Study questions on a minibinder for a MarR family transcriptional regulator

The target is a MarR family transcriptional regulator from Hyphomicrobiales: MPRHLDPDTFGFIIGDLSRLMRAEMERRIAQAGLSVTPAEGRTLANIARIGCVRQNVLAERMGLEAMTLSTYLDRLEARGLVSRKPDPADRRAKLVDLTPAADAVLDHVRRISEQLRADLSRGMPQARWGQLLEELKQIRADLAAMRSQAGDRPA
The starting minibinder, 90 residues long: SSDEEEDLIFLLFLLIMKAFLKRMLREVEREIGRYSARWKKARAEGDDEGAEEAEAELDRLLELAEELRDMIQEVEDFIDEVMASMERRH

Predicted starting complex, target first:
């Protein structure tokens, strides 16, 4: 990296935080002995957030190649954590949804996520943490608006 | 200037690295497809040993694919910052 390049720009800090948070969540999920890999847990969490969803839309939302997502879903379905059925509006498309068995896994992942959040905020007052989050939300909204004006669609 | 030359050399390196990583990722994704088919066939045939062997390879390949996607994203972050640095100079 060129010596004149600033290592602490906003962009670098956000990218670093994203990678570090993912790595720490992966470490904690692995230590918890869950029946799913971190990537499988992320897949379940995305289905939970979106709701019942077309498989191809889920792949796009996760930035995964279609066969890679299909492999995760095949394995999750074999474990009884997800179900797939034809979309009533287009029977050639498959809808993906969670089964009740996924609830326990997702509850455990949620608790781990809350523990990580608590650890991150331990060094500052709750009001200050809340203010930081509100500022980050505003930046996110501003970036989304800029992308819409440029003709891009937010992911 | 010397800073402009350093930025351009680094940007070229990053673009080559990105292309290389994307090529590797496509190769790993192809292998995932192959072992996914083996896993499904072994399960359908009741071949527990074959299914376990295919699943072990899928675990390794899926993890490698995740690592490659992380590396590609990191390279893209560097590209963005180098380009932003060059724009601030002009």
């Amino acid at each position: 990296m060129p010596r004149h390049l600033d290592p602490d720009t906003f962009g670098f800090i956000i990218g670093d935080l994203s990678r570090l948070m993912r790595a720490e969540m992966e470490r904690r999920i692995a230590q918890a002995g869950l029946s799913v890999t971190p990537a499988e847990g992320r897949t379940l969490a995305n289905i939970a957030r979106i709701g019942c969803v077309r498989q191809n839309v889920l792949a796009e939302r996760m930035g995964l190649e279609a066969m890679t997502l299909s492999t995760y879903l095949d394995r999750l379905e074999a474990r009884g954590l997800v179900s797939r059925k034809p979309d009533p509006a287009d029977r050639r498309a498959k809808l993906v949804d969670l089964t009740p068995a996924a609830d326990a896994v997702l509850d455990h992942v949620r608790r781990i996520s809350e523990q990580l959040r608590a650890d991150l905020s331990r060094g500052m007052p709750q009001a200050r943490w809340g203010q930081l989050l509100e500022e980050l939300k505003q930046i996110r909204a501003d970036l989304a608006a800029m992308r819409s004006q440029a003709g891009d669609r937010p992911a | 200037s010397s800073d402009e030359e350093e930025d351009l050399i680094f940007l070229l390196f990053l673009l080559i690295m990105k292309a290389f990583l994307k090529r590797m990722l496509r190769e790993v994704e192809r292998e995932i497809g192959r072992y996914s088919a083996r896993w499904k066939k072994a399960r359908a045939e009741g071949d527990d040993e074959g299914a376990e062997e295919a699943e072990a390879e899928l675990d390794r390949l899926l993890e490698l694919a995740e690592e490659l996607r992380d590396m590609i994203q990191e390279v893209e972050d560097f590209i963005d910052e180098v380009m932003a640095s060059m724009e601030r100079r002009h």
Every structure and binding effect described here is a computer prediction; none of these binders has been made or tested in the laboratory.

1. Take the starting design as the template. On its helix 1, S36 packs against the target's T71 and hydrogen-bonds to it. On helix 2, E55 packs on R75 and forms a salt bridge with it, Q73 only grazes R19, and F78 packs on M1 and F12. What does S36N/E55D/Q73S/F78Y do? The variant is predicted to be helpful, by a clear margin, and becomes the new template. N36 keeps T71 and adds a hydrogen bond to D74, while S73 now hydrogen-bonds to R19. D55 keeps its salt bridge, and Y78 stays on M1 and F12. The added polar contacts may account for the gain, but the four changes came together and can't be ranked from this result.

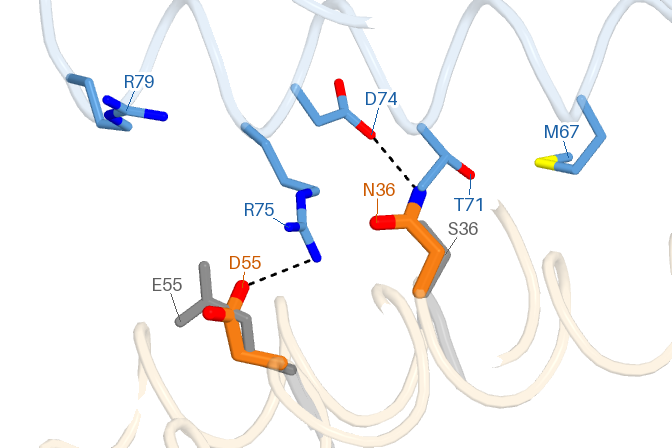
Close-up of S36N and E55D, with the old side chains in gray, the new ones in orange and the target's residues, including T71, D74 and R75, in blue. Each close-up shows one of several predicted models, with close polar atoms joined by dashes; some don't hold up in repeat predictions, and the text doesn't count them.

2. F10, on helix 1, packs on the target's M1 and P2. Would a larger aromatic ring, F10W, serve better there? The change is predicted to be harmless, with no real gain or loss, so the template stays. W10 rests on the same two residues. A few neighbors pick up contacts: E6 with the backbone of R3, V82 with P2, and S85 with H4. Both side chains are aromatic and apolar, which probably explains why they are interchangeable.

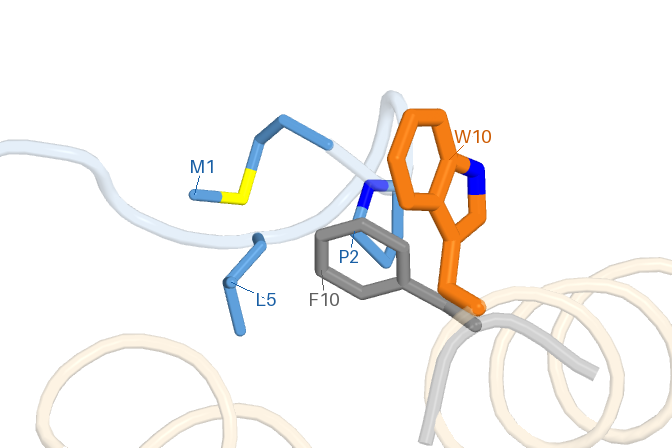
Close-up of F10W beside the target's M1, P2 and L5.

3. Three of the next changes are on helix 1, where E6 packs on P2, E29 lies against E65 despite their like charges, and R43 just reaches A78. The fourth is on helix 2, where L62 packs on Y72. What happens with E6L/E29D/R43T/L62V? This variant is predicted to be very harmful, and the template is kept. L6 has little left of P2, and T43 touches nothing steadily. D29 stays against E65 and gains a hydrogen bond to T68, and V62 still packs on Y72. Unchanged L58 loses its packing on T71. That lost contact may contribute, but no single change can be blamed.

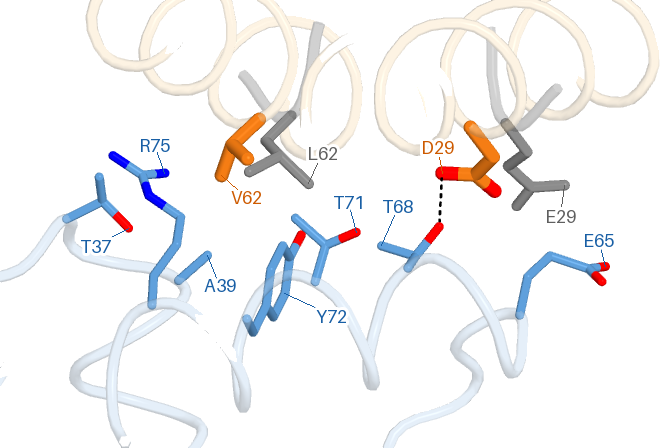
Close-up of L62V and E29D, with target residues including E65, T68, T71 and Y72.

4. Y78, which came in with the first variant, sits on helix 2 against M1 and F12. Does its hydroxyl matter, or would Y78F do as well? Going back to phenylalanine is predicted to be harmless, and the template keeps its tyrosine. F78 packs on the same M1 and F12. The aromatic ring seems to be what counts here, since the hydroxyl makes no listed contact with the target.

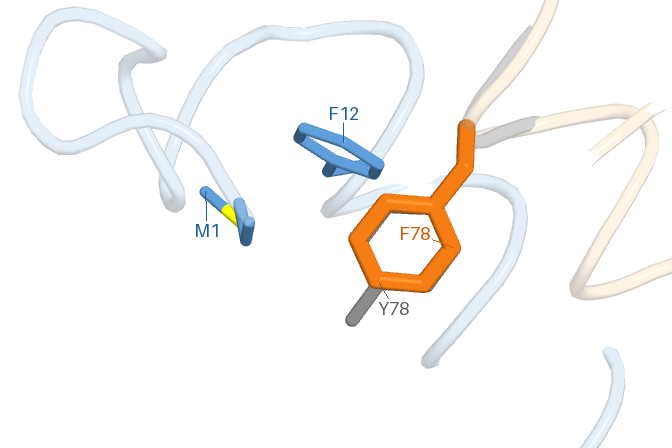
Close-up of Y78F beside the target's M1 and F12.

5. Near the end of helix 2, E81 hydrogen-bonds to T9 and packs on T9 and F12. What if its charge is reversed, as in E81K? The change is predicted to be very harmful, so the template is unchanged. K81 lies on L5 and F12 and hydrogen-bonds to the backbone of D6, but the contacts with T9 are gone, and S73 loses its hydrogen bond to R19. Losing these polar contacts is a likely part of the cause, though the contacts alone don't fully explain so large a drop.

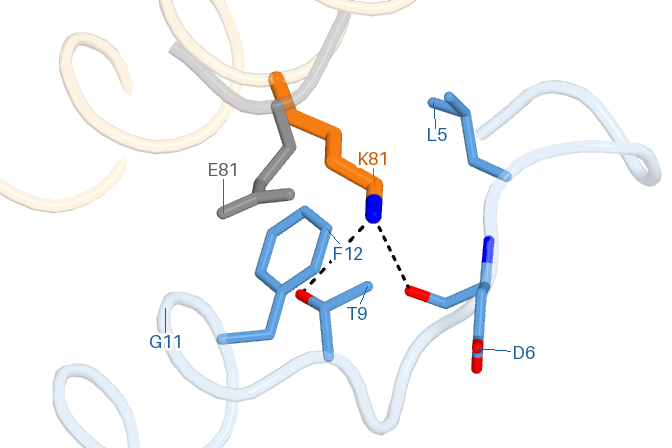
Close-up of E81K, with target residues including L5, D6, T9 and F12.

6. E29, on helix 1, packs on the target's E65, another acid. What would a small, uncharged side chain do in its place, as in E29V? This one is predicted to be helpful, again clearly, and V29 joins the template. It packs on both E65 and M67. Nearby, L25 now packs on E65, and R69 forms a salt bridge with it. The likely reason is that removing one of two facing negative charges relieves a repulsion.

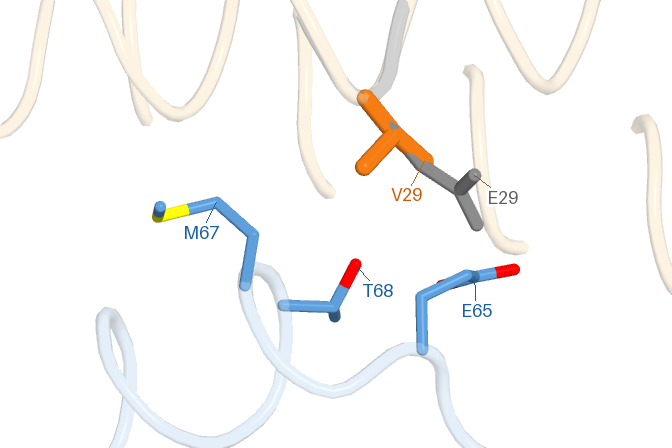
Close-up of E29V beside the target's E65, M67 and T68.

7. E66, on helix 2, forms salt bridges with R22 and R42, although the target's E26 is also close. Can a leucine of similar size stand in for it, as in E66L? The change is predicted to be harmful, and the template stands. L66 only brushes R22 and E26. An uncharged side chain can't form a salt bridge with either arginine, which probably costs more than is gained by easing the repulsion from E26.

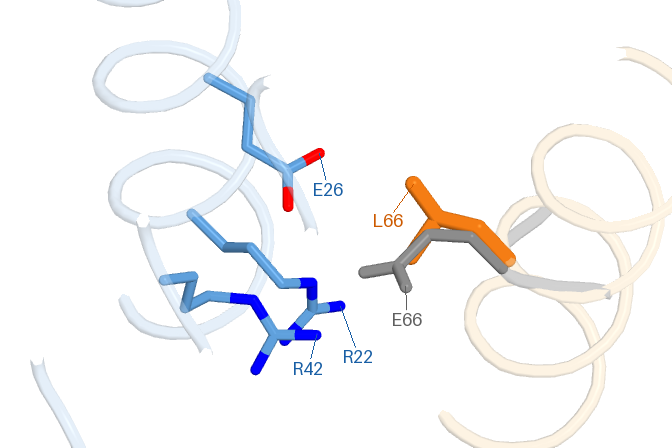
Close-up of E66L beside the target's R22, E26 and R42.

8. R69, also on helix 2, packs on L64 and forms a salt bridge with E65. Is its charge needed, or will the apolar R69I do? Isoleucine is predicted to be harmful here, and R69 remains in the template. I69 makes only slight contact with G63 and L64. Elsewhere F10 reaches L5, and E66 gains a hydrogen bond to Y72, but these don't appear to compensate. The lost salt bridge with E65 is the likeliest reason.

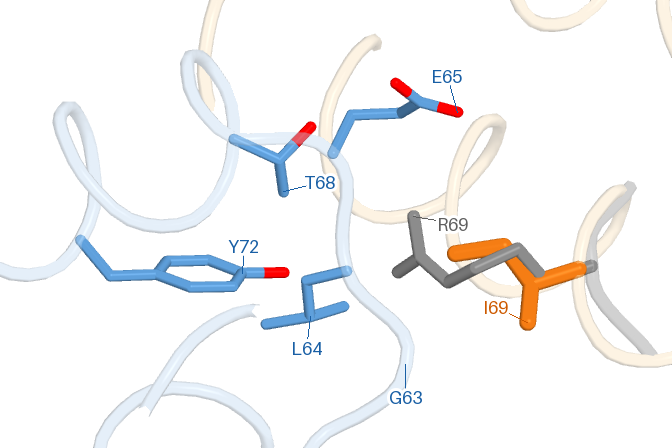
Close-up of R69I, with target residues including G63, L64 and E65.

9. In the template, L25 packs on E65, L62 on T71 and Y72, and E81 on T9 and F12 with a hydrogen bond to T9. E66 holds R22 and R42 by salt bridges. What follows from L25M/L62F/E66L/E81D? The variant is predicted to be very harmful, and nothing is carried forward. The model doesn't place this binder reliably on the target, so its new contacts can't be read. E66L was already harmful by itself and may contribute, but the shares of the other three changes are unknown.

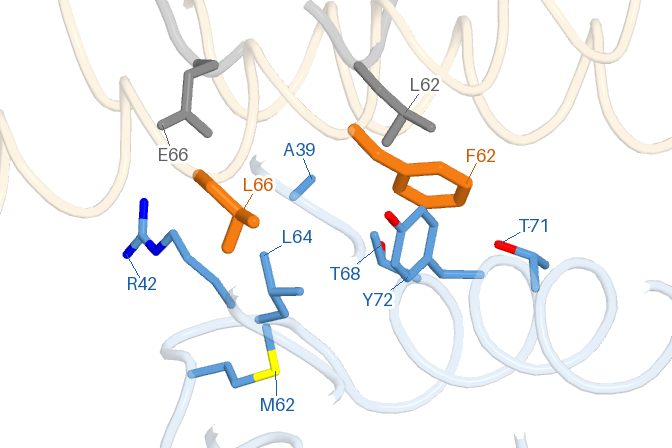
Close-up of L62F and E66L, with target residues including R42, L64, T71 and Y72.

10. L62, on helix 2, packs on T71 and Y72. Could a polar side chain that is able to hydrogen-bond work there, as in L62Q? The change is predicted to be very harmful, and L62 stays in the template. Q62 still packs on Y72 and even gains a hydrogen bond to R75, but it gives up T71. The spot probably favors an apolar side chain, and one new hydrogen bond doesn't make up for losing it.

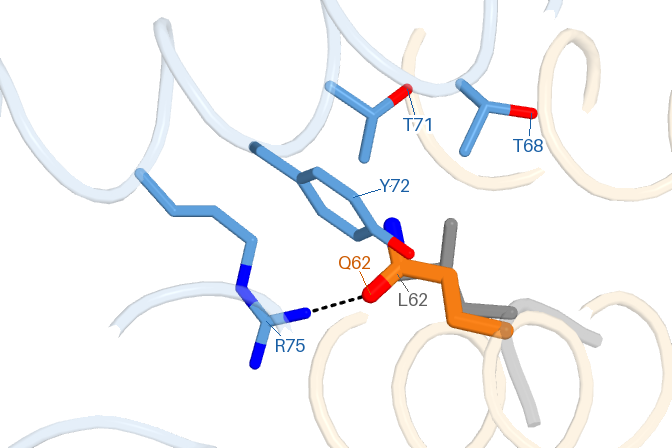
Close-up of L62Q, with target residues including T71, Y72 and R75.

11. N36 packs on T71 and hydrogen-bonds to D74, L58 packs on T71, S73 hydrogen-bonds to R19, and V82 packs on L5. How does N36Q/L58Q/S73Y/V82T compare? It is predicted to be very harmful, so the template holds. Q36 keeps both of its contacts. Q58, Y73 and T82 are each left with only marginal ones, and W39 no longer packs on R75. Weakened packing around T71 and L5 may be involved, but the changes aren't separated.

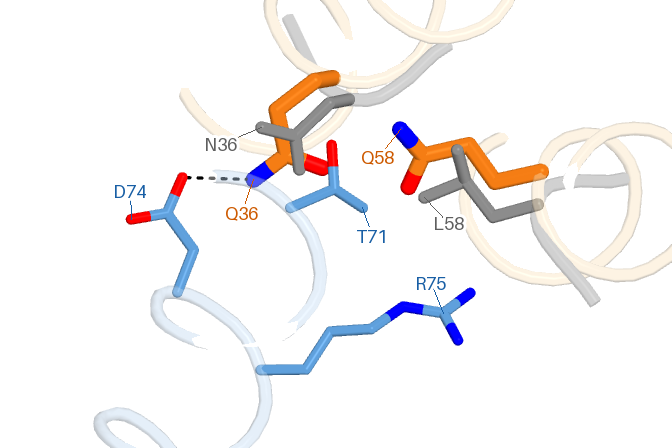
Close-up of N36Q and L58Q beside the target's T71, D74 and R75.

12. On helix 1, D7 packs on H4 and hydrogen-bonds to it, I32 packs on T71, and W39 covers D74, R75 and A78. On helix 2, E81 contacts T9 and F12. What does D7L/I32L/W39F/E81R do? The variant is predicted to be very harmful, and the template is untouched. L7 packs on P2 and H4, and L32 shifts from T71 to T68. F39 has no steady contact at all. R81 touches a whole stretch from L5 to F12, so more contacts at one position don't guarantee a better design. The loss of W39's broad packing is one plausible cause among several.

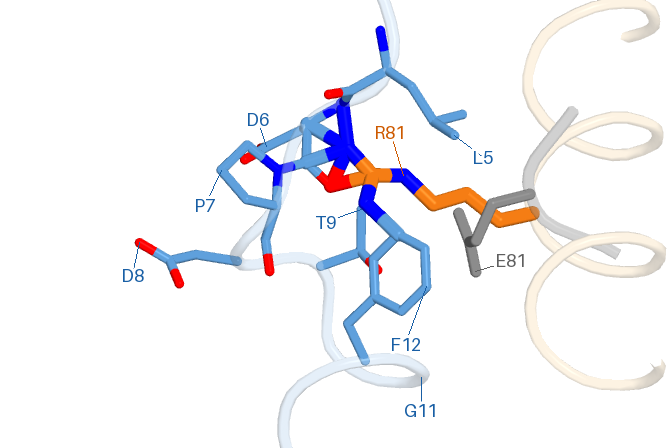
Close-up of E81R, with target residues including L5, D6, T9 and F12.

13. Back to E66 and its salt bridges with R22 and R42: is a shorter acid enough, as in E66D? The change is predicted to be harmless, and the template keeps its glutamate. D66 holds the salt bridge with R42 but loses the one with R22, and it still sits near E26. Keeping a negative charge beside R42 is probably what lets aspartate pass where leucine didn't.

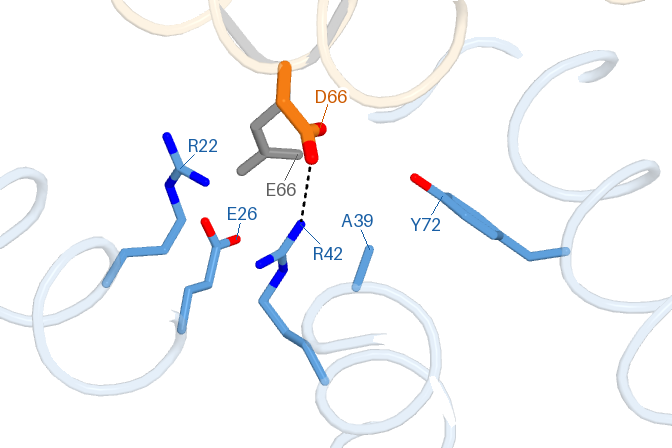
Close-up of E66D, with target residues including R22, E26 and R42.

14. F10 packs on M1 and P2, L58 packs on T71, D59 forms a salt bridge with R75, and R89 just meets H4. What comes of F10H/L58W/D59E/R89Q? Together these changes are predicted to be harmful, and the template is retained. W58 gains ground, packing on T71, Y72 and R75 with a hydrogen bond to T71. But H10 has no steady contact, E59 loses R75 and only grazes T37, and Q89 scarcely meets R3. The broken salt bridge may weigh in the result, though no change was tried alone here.

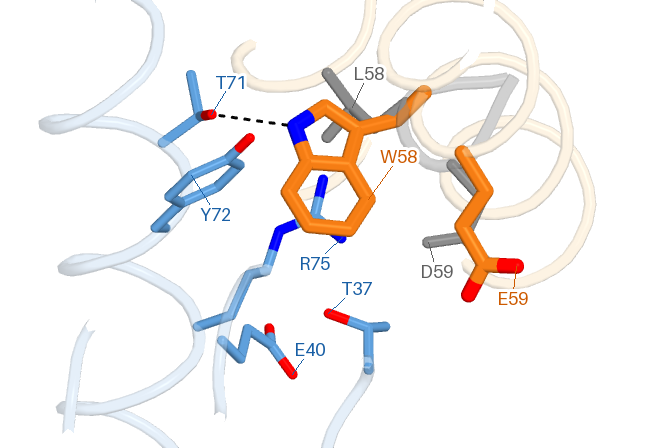
Close-up of L58W and D59E, with target residues including T37, T71, Y72 and R75.

15. How much of F10's side chain is needed against M1 and P2? F10A cuts it back to a single methyl group. The change is predicted to be harmless, and the template stays as it is. A10 still packs on P2, while L14 takes up contact with M1, and E81 now packs on L5. These neighboring contacts may make up for the missing ring.

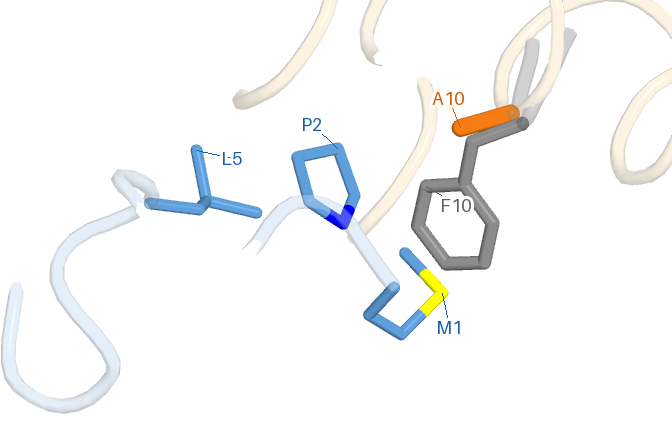
Close-up of F10A beside the target's M1, P2 and L5.

The best design overall is the template set by E29V, which also carries S36N/E55D/Q73S/F78Y. It is predicted to be a large improvement on the starting design: SSDEEEDLIFLLFLLIMKAFLKRMLREVVREIGRYNARWKKARAEGDDEGAEEADAELDRLLELAEELRDMISEVEDYIDEVMASMERRH

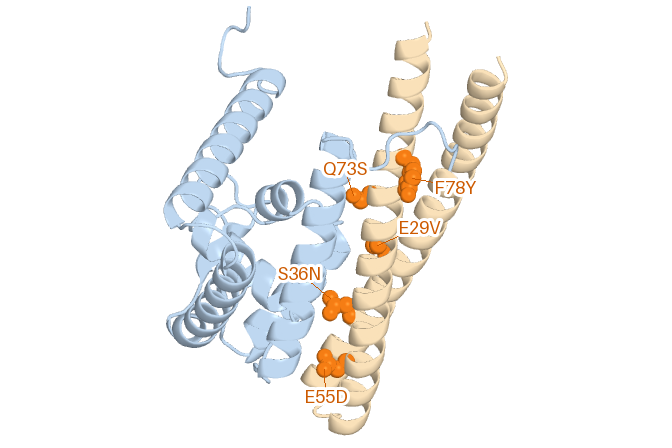
The whole final complex, with the target in pale blue, the binder in pale orange and the side chains that differ from the start shown as orange spheres.

What does this target want from a binder? The predictions favor apolar side chains on helix 2 facing T71 and Y72. L62 is the clearest case, since glutamine there is very harmful by itself. L58 packs on T71 too, but it was changed only in groups.

Around this patch, charge has to match. The target offers R19, R22, R42 and R75, and the binder meets them with acids. At position 66 either acid is accepted, while leucine is harmful. D55, D59, D70 and D77 form similar salt bridges, but no test isolates them. E65 calls for the opposite: R69 suits it, and V29 is better than a glutamate facing it.

At the target's N-terminal end, E81 should stay. Lysine is very harmful there, and arginine appears only in a very harmful group. Position 78 accepts phenylalanine or tyrosine against M1 and F12. Position 10 is forgiving, as tryptophan and alanine both pass.

On helix 1, N36 contacts T71 and D74, and W39 covers D74, R75 and A78. Both are sensible to keep, though the evidence comes from grouped changes. The main things to avoid are an acid facing E65, loss of the negative charge at 66 or the positive charge at 69, a lysine at 81, and a polar side chain at 62.